Interviewer: The target is the antitoxin Xre/MbcA/ParS-like toxin-binding domain-containing protein from Pseudomonadota, with this sequence: MTKKSELELRIDELQILAIETFGTKTMADAWLHKENFALGATPISMAESESSLEEVKKVLSAISYGGVV

The starting antibody Fv, numbered sequentially along each chain, is: VH: EVQLVQSGAEVKKPGESLKISCKGSGYISTATWIGWVRQMPGKGLEWMGIIAPYRGRTRYSPSFQGQVTISADKSITTAYLQWSSLKASDTAMYYCARFNEIQPSPDSGLWGQGTLVTVSS VL: DIVMTQTPLSSPVTLGQPASISCRSSQSLPEVFGKIYLSWLQQRPGQPPRLLIYEASNRASGVPDRFSGSGAGTDFTLKISRVEAEDVGVYYCMQDDQFPYTFGGGTKVEIK

Predicted complex (target, then binder):
Amino acid sequence: MTKKSELELRIDELQILAIETFGTKTMADAWLHKENFALGATPISMAESESSLEEVKKVLSAISYGGVV
Amino acid sequence: EVQLVQSGAEVKKPGESLKISCKGSGYISTATWIGWVRQMPGKGLEWMGIIAPYRGRTRYSPSFQGQVTISADKSITTAYLQWSSLKASDTAMYYCARFNEIQPSPDSGLWGQGTLVTVSS
Amino acid sequence: DIVMTQTPLSSPVTLGQPASISCRSSQSLPEVFGKIYLSWLQQRPGQPPRLLIYEASNRASGVPDRFSGSGAGTDFTLKISRVEAEDVGVYYCMQDDQFPYTFGGGTKVEIK
């Protein structure tokens, strides 16, 4: 049985949300792996916990509604 | 291991509705995008659209927007492609595929076996 | 939409000889961290497509090393170093970076 770990599931969710926010895999990948000043970390590293994942999801939501990157 | 298993071949008449399915065998992540591809007889591949079963968000190729409906059940293991009113020009092989997000699985089961849809008057 | 143009349409090849398939995109495909979201698919007669190459140059699991992908910008190439009988089929490039994903028109590889 090929089950994904909780971390892998959080990474998948974050990646899909980023692709939907930025419109391409390359832009999402670039954003996820670049140090983000507002977060103090790379967005992808914040998938390590539910609470830090929620911080990144809030930033993605704000970008979707406000157009700010 | 993951396989995508599609529903069986269909023979229909113009104007009839149809819903075909694509079911993951084993385990499919809710965060995995599932897409549909048309191949008309003797022709190449055409991307129709994609759905993320976790969130139910659908993106269509402009050529297929409004022509078909892509959906998934809430258990996230089955995706669907449906027509409200088939045309003879819908005769084709239809594949589902797992369009990996950023890191593709090494599993060879990324494509379903295909569903042949024949629409004839 | 990004248009993907493949050449040649048909590639008859003698067994054991190389084959080369070209794919051109209508706009430059971006590169991030060495990744370009360009894939190659193989469709053997009567079978569904299968992934051969992802991210322009990475072989999928179980794909023989006689298959290689290369390219950047708008120009991408799939090479088969020594064509075998099992390599007969139609090969497609696909950009899977931005929606809608788009396929090349296909290149038929056959033994002459």

Designer: All the structures and binding outcomes we discuss are computed predictions rather than measurements.

Interviewer: What does light F33N do?

Designer: The modelled interaction stays about the same, so the start remains the working design. Light Phe33 rests against target Asp29, Ala30 and His33, whereas asparagine only grazes the first two. The antibody shifts, gaining contacts with target Ile16 and Ile19 while losing others, which may even things out.

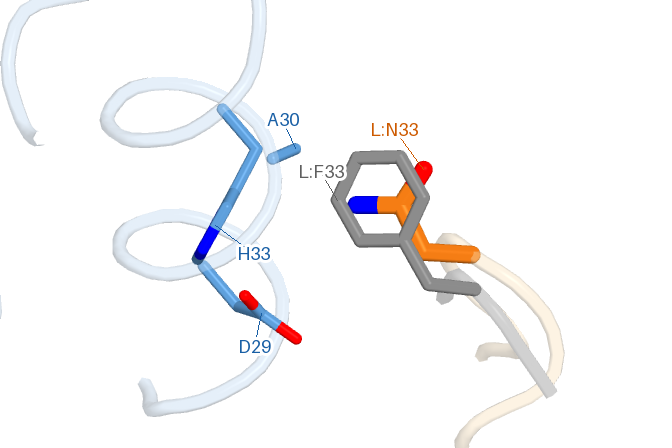
Light F33N is shown beside target Asp29, Ala30 and His33, with the old side chain gray, the new one orange and target residues blue. In every panel, a dashed line is a polar contact in that particular model; a bond that most other predictions lack is treated as absent in the text.

Interviewer: And light P30L?

Designer: It weakens the modelled interaction. Light Pro30 sits against target Thr26. The leucine candidate has no reliable predicted placement, so contacts cannot explain the loss.

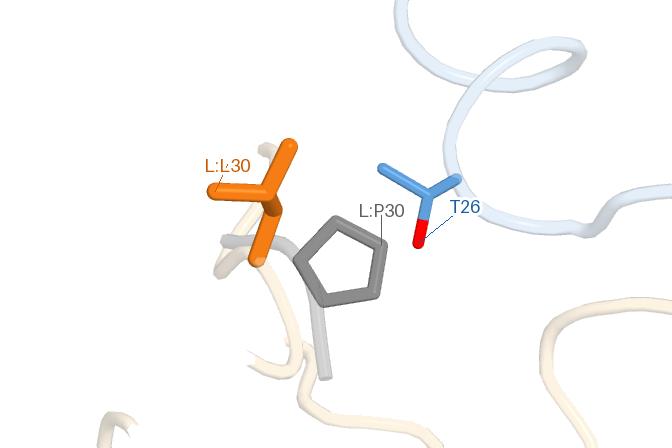
Light P30L is shown with target Thr26.

Interviewer: What about heavy Y54N together with heavy R55V?

Designer: The modelled interaction gets stronger, and this becomes the working design. Heavy Tyr54 packs against and hydrogen-bonds to target Glu13, which asparagine hardly reaches. Heavy Arg55 touches target Leu17, while valine lies against Glu13 and Ile16 on the same helix. This candidate alone cannot tell us which mutation helps.

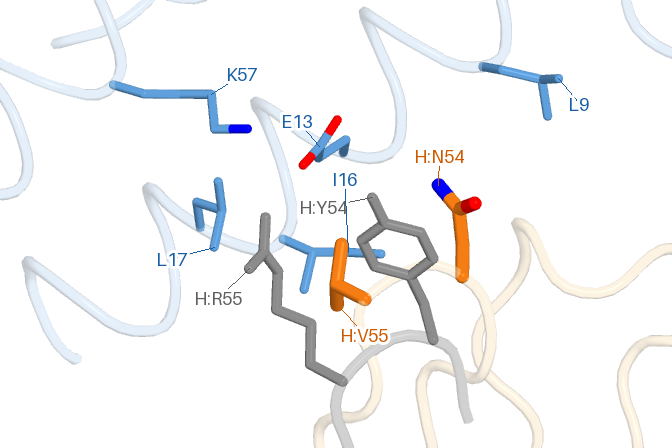
Heavy Y54N and R55V appear with target Glu13, Ile16 and Leu17.

Interviewer: How do heavy A31E and light P30Y fare together?

Designer: The predicted interaction is far weaker. Heavy Ala31 contacts target Asp12, and light Pro30 contacts target Thr26, but their replacements cannot be placed with confidence. Glutamate might repel the aspartate, or tyrosine might be too bulky; the effects aren't separated.

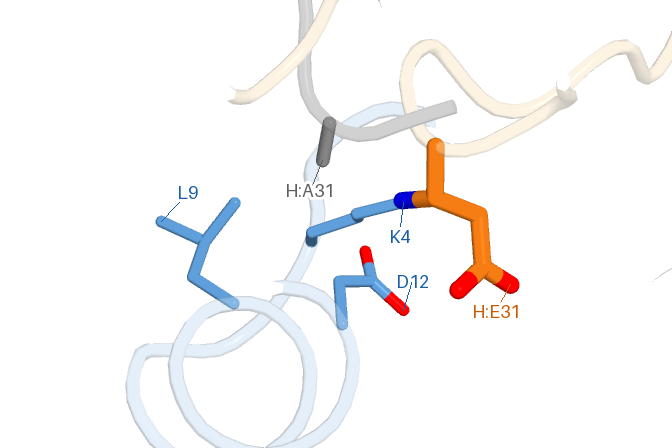
Heavy A31E is shown near target Lys4, Leu9 and Asp12.

Interviewer: What happens with heavy N54F?

Designer: The modelled interaction weakens, so asparagine stays. Its faint contact with target Glu13 gives way to a faint one with target Leu9. The ring seems to find little to bury itself against.

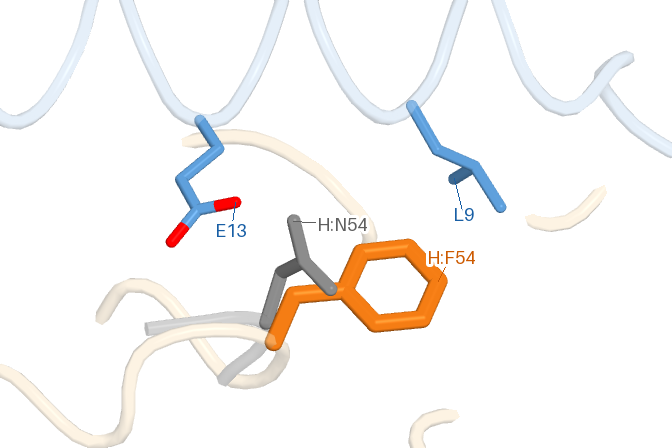
Heavy N54F appears beside target Leu9 and Glu13.

Interviewer: And heavy W33I?

Designer: That gives a weaker modelled interaction. Both side chains touch target Ile16, though heavy Ile102 loses its contact with target Lys25. Tryptophan's broad ring may cover this hydrophobic stretch of helix better.

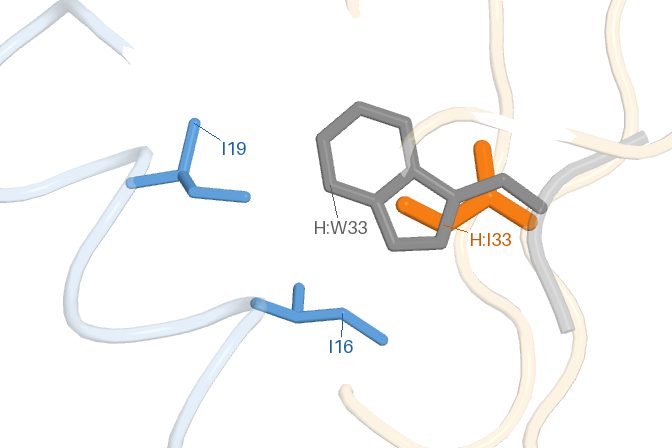
Heavy W33I is shown with target Ile16 and Ile19.

Interviewer: What comes of combining heavy W33F and light D96L?

Designer: The modelled interaction becomes much weaker, with no dependable structure. In the working design, heavy Trp33 meets target Ile16, and light Asp96 holds target Lys25 through a salt bridge and a backbone hydrogen bond. Leucine cannot pair with that positive charge, a plausible cost, but either mutation could contribute.

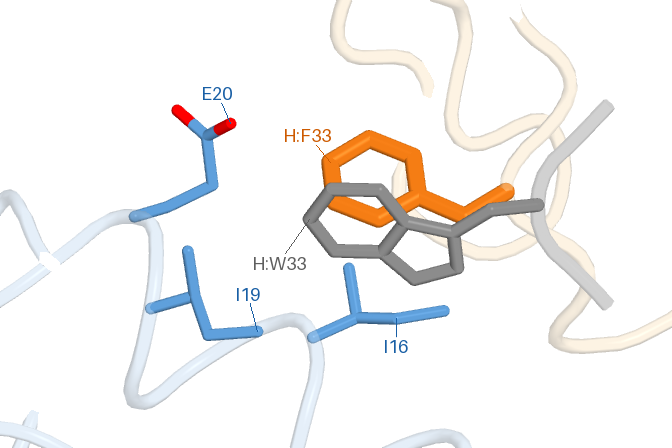
Heavy W33F appears with target Ile16, Ile19 and Glu20.

Interviewer: How about heavy I102V?

Designer: The predicted interaction is far weaker. Heavy Ile102 nestles among target Gln15, Ile19, Lys25, Ala28 and Asp29. Valine keeps only Gln15 and Asp29 of these, and light Val32 also loses touch with target Asp29. Valine is just one carbon smaller, which suggests this hollow between helices needs filling closely.

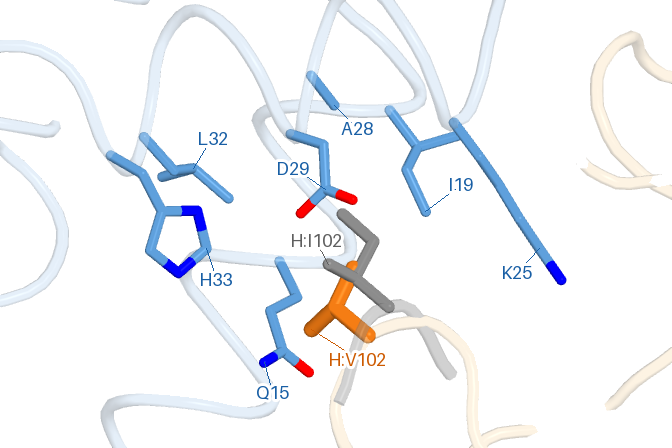
Heavy I102V is shown among target Gln15, Ile19, Lys25, Ala28 and Asp29.

Interviewer: What does heavy V55R do?

Designer: It strengthens the modelled interaction and enters the working design. Valine's contacts with target Glu13 and Ile16 are exchanged for packing against target Leu17 and a salt bridge to target Glu20. Heavy Thr32 also meets target Asp12. Arginine probably suits this spot because its long stem can lie on a hydrophobic surface while its tip reaches an acid.

This restores the starting residue, leaving heavy Y54N as the only difference from the start. The predicted gain so far therefore belongs to that asparagine, although its own slight contact doesn't explain why.

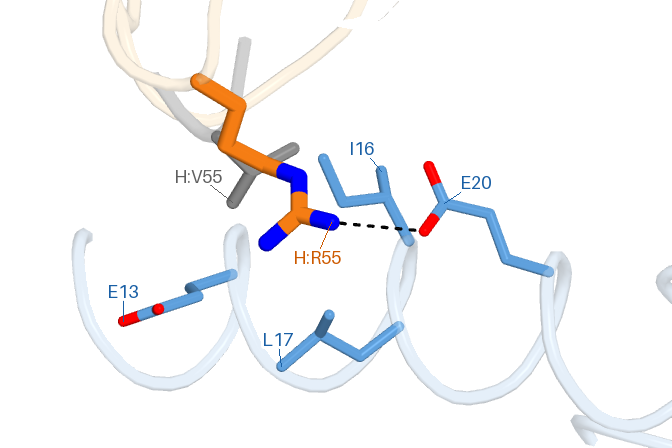
Heavy V55R appears beside target Glu13, Ile16, Leu17 and Glu20.

Interviewer: And heavy Q103T with light K35Y?

Designer: The modelled interaction weakens sharply. Heavy Gln103 only brushes target Ile11 and Gln15, while light Lys35 forms a salt bridge with target Asp29. Losing that charge pair is a likely cause, but the mutations come together and the new arrangement is uncertain.

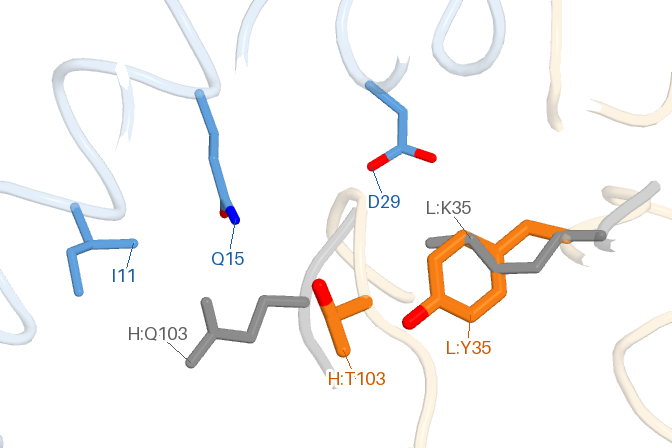
Heavy Q103T and light K35Y are shown with target Ile11, Gln15 and Asp29.

Interviewer: What about heavy I102R plus light Q98N?

Designer: This candidate's modelled interaction is much weaker. Heavy Ile102 lies against target Ile19, Ala28 and Asp29, whereas arginine contacts only target Gln15. Other contacts rearrange, and the light Lys35 salt bridge disappears. Light residue 98 touches target Thr24 either way, so I suspect the long, charged arginine fits poorly, though it isn't tested alone.

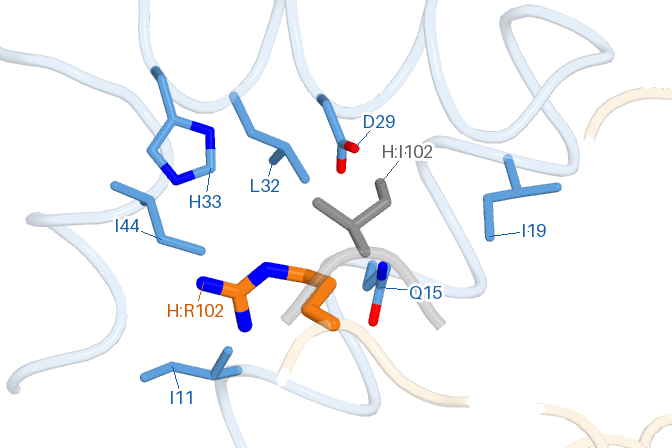
Heavy I102R appears among target Gln15, Ile19, Asp29 and Leu32.

Interviewer: How does light K35N fare?

Designer: The predicted interaction gets far weaker. Asparagine hydrogen-bonds to target Asp29 in place of the salt bridge, and the heavy chain loses contacts with target Lys4, Asp12 and Glu13. A neutral polar group apparently cannot replace lysine's charge and reach, which also fits the tyrosine result.

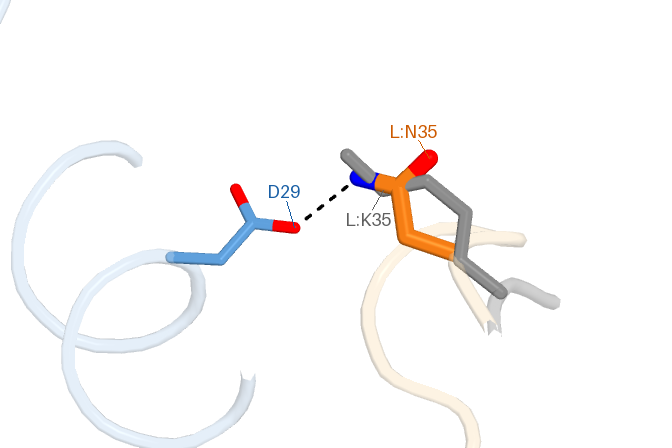
Light K35N is shown with target Asp29.

Interviewer: And heavy E101L?

Designer: The modelled interaction is essentially unchanged, so the working design keeps glutamate. Heavy Glu101 skims target Gln15 and Lys25, while leucine packs against target Asp12, Gln15 and Ile16. Elsewhere some contacts form, and heavy Ser29 loses target Lys4. Added packing need not improve predicted binding.

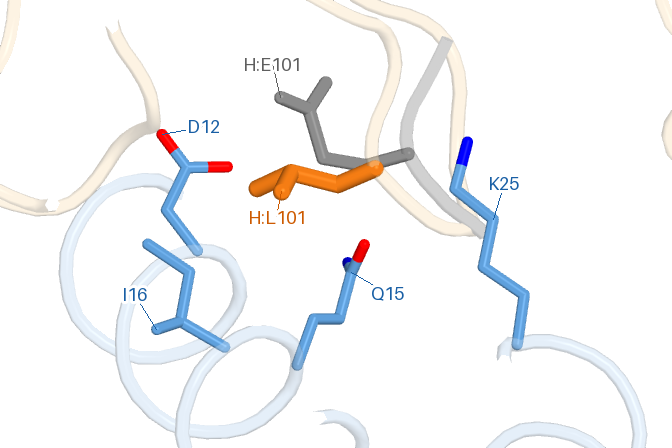
Heavy E101L appears with target Asp12, Gln15, Ile16 and Lys25.

Interviewer: What does heavy W33F do by itself?

Designer: It makes the modelled interaction weaker. Both rings touch target Ile16, Ile19 and Glu20, so the contacts don't explain it, although a need for tryptophan's larger surface would fit the isoleucine result too. The drop is smaller than when light D96L accompanies it, hinting that light Asp96 matters, but those candidates also differ at heavy position 55.

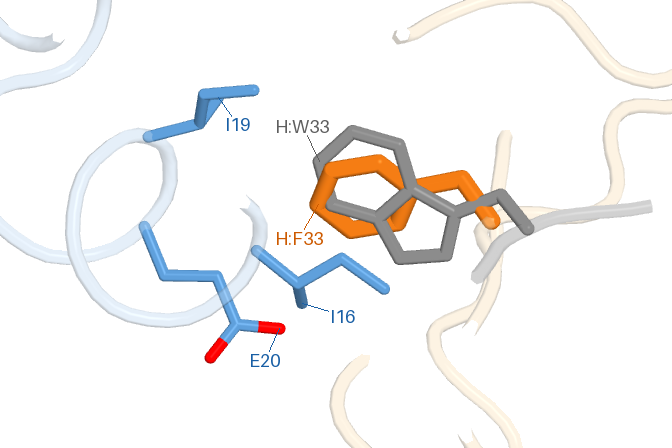
Heavy W33F is shown against target Ile16, Ile19 and Glu20.

Interviewer: What happens with heavy N100P?

Designer: The modelled interaction gets stronger, and the mutation is kept. Both residues make a backbone hydrogen bond to target Lys25, and heavy Gln103 now settles against target Ile11. Proline restricts the backbone, so it may hold this loop, CDR-H3, in a shape that fits.

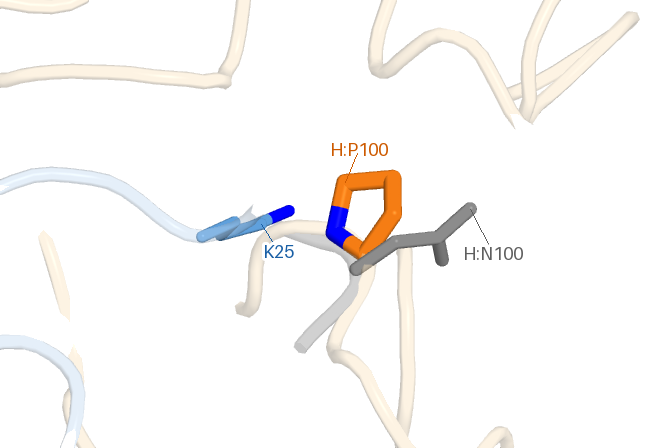
Heavy N100P appears beside target Lys25.

Interviewer: Which design is best overall?

Designer: The one carrying heavy Y54N and N100P. Its modelled interaction is far stronger than the start's, and its interface is confidently predicted. Its sequence is: VH: EVQLVQSGAEVKKPGESLKISCKGSGYISTATWIGWVRQMPGKGLEWMGIIAPNRGRTRYSPSFQGQVTISADKSITTAYLQWSSLKASDTAMYYCARFPEIQPSPDSGLWGQGTLVTVSS VL: DIVMTQTPLSSPVTLGQPASISCRSSQSLPEVFGKIYLSWLQQRPGQPPRLLIYEASNRASGVPDRFSGSGAGTDFTLKISRVEAEDVGVYYCMQDDQFPYTFGGGTKVEIK

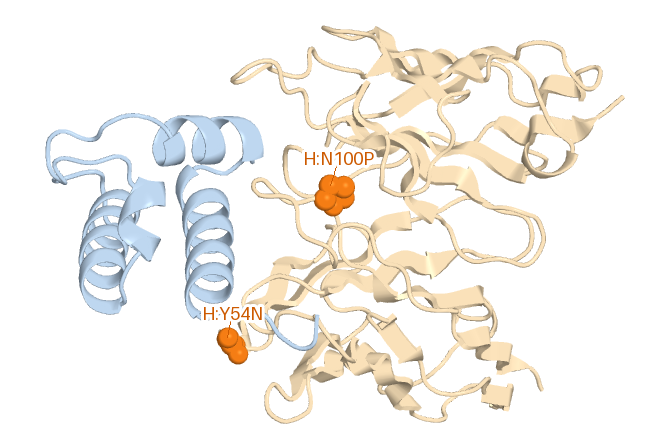
The whole final complex is shown with the target pale blue, the antibody pale orange and the side chains that differ from the start as orange spheres.

Interviewer: So what does this target want from a binder?

Designer: The predictions favor a closely fitted hydrophobic center flanked by matched charges. Heavy Ile102 fills the space by target Ile19 and Ala28, and heavy Trp33 covers target Ile16 and Ile19. Around them, light Lys35 pairs with target Asp29 and heavy Arg55 with target Glu20. Light Asp96 pairs with target Lys25, though the evidence for its importance is less direct.

They also favor proline at heavy 100 and light 30, and asparagine over an aromatic ring at heavy 54. Light 33 and heavy 101 each tolerate the replacement tried. The changes they argue against are shrinking heavy Trp33 or Ile102, neutralizing light Lys35, adding bulk at light 30 and, more tentatively, putting a charge at heavy 102.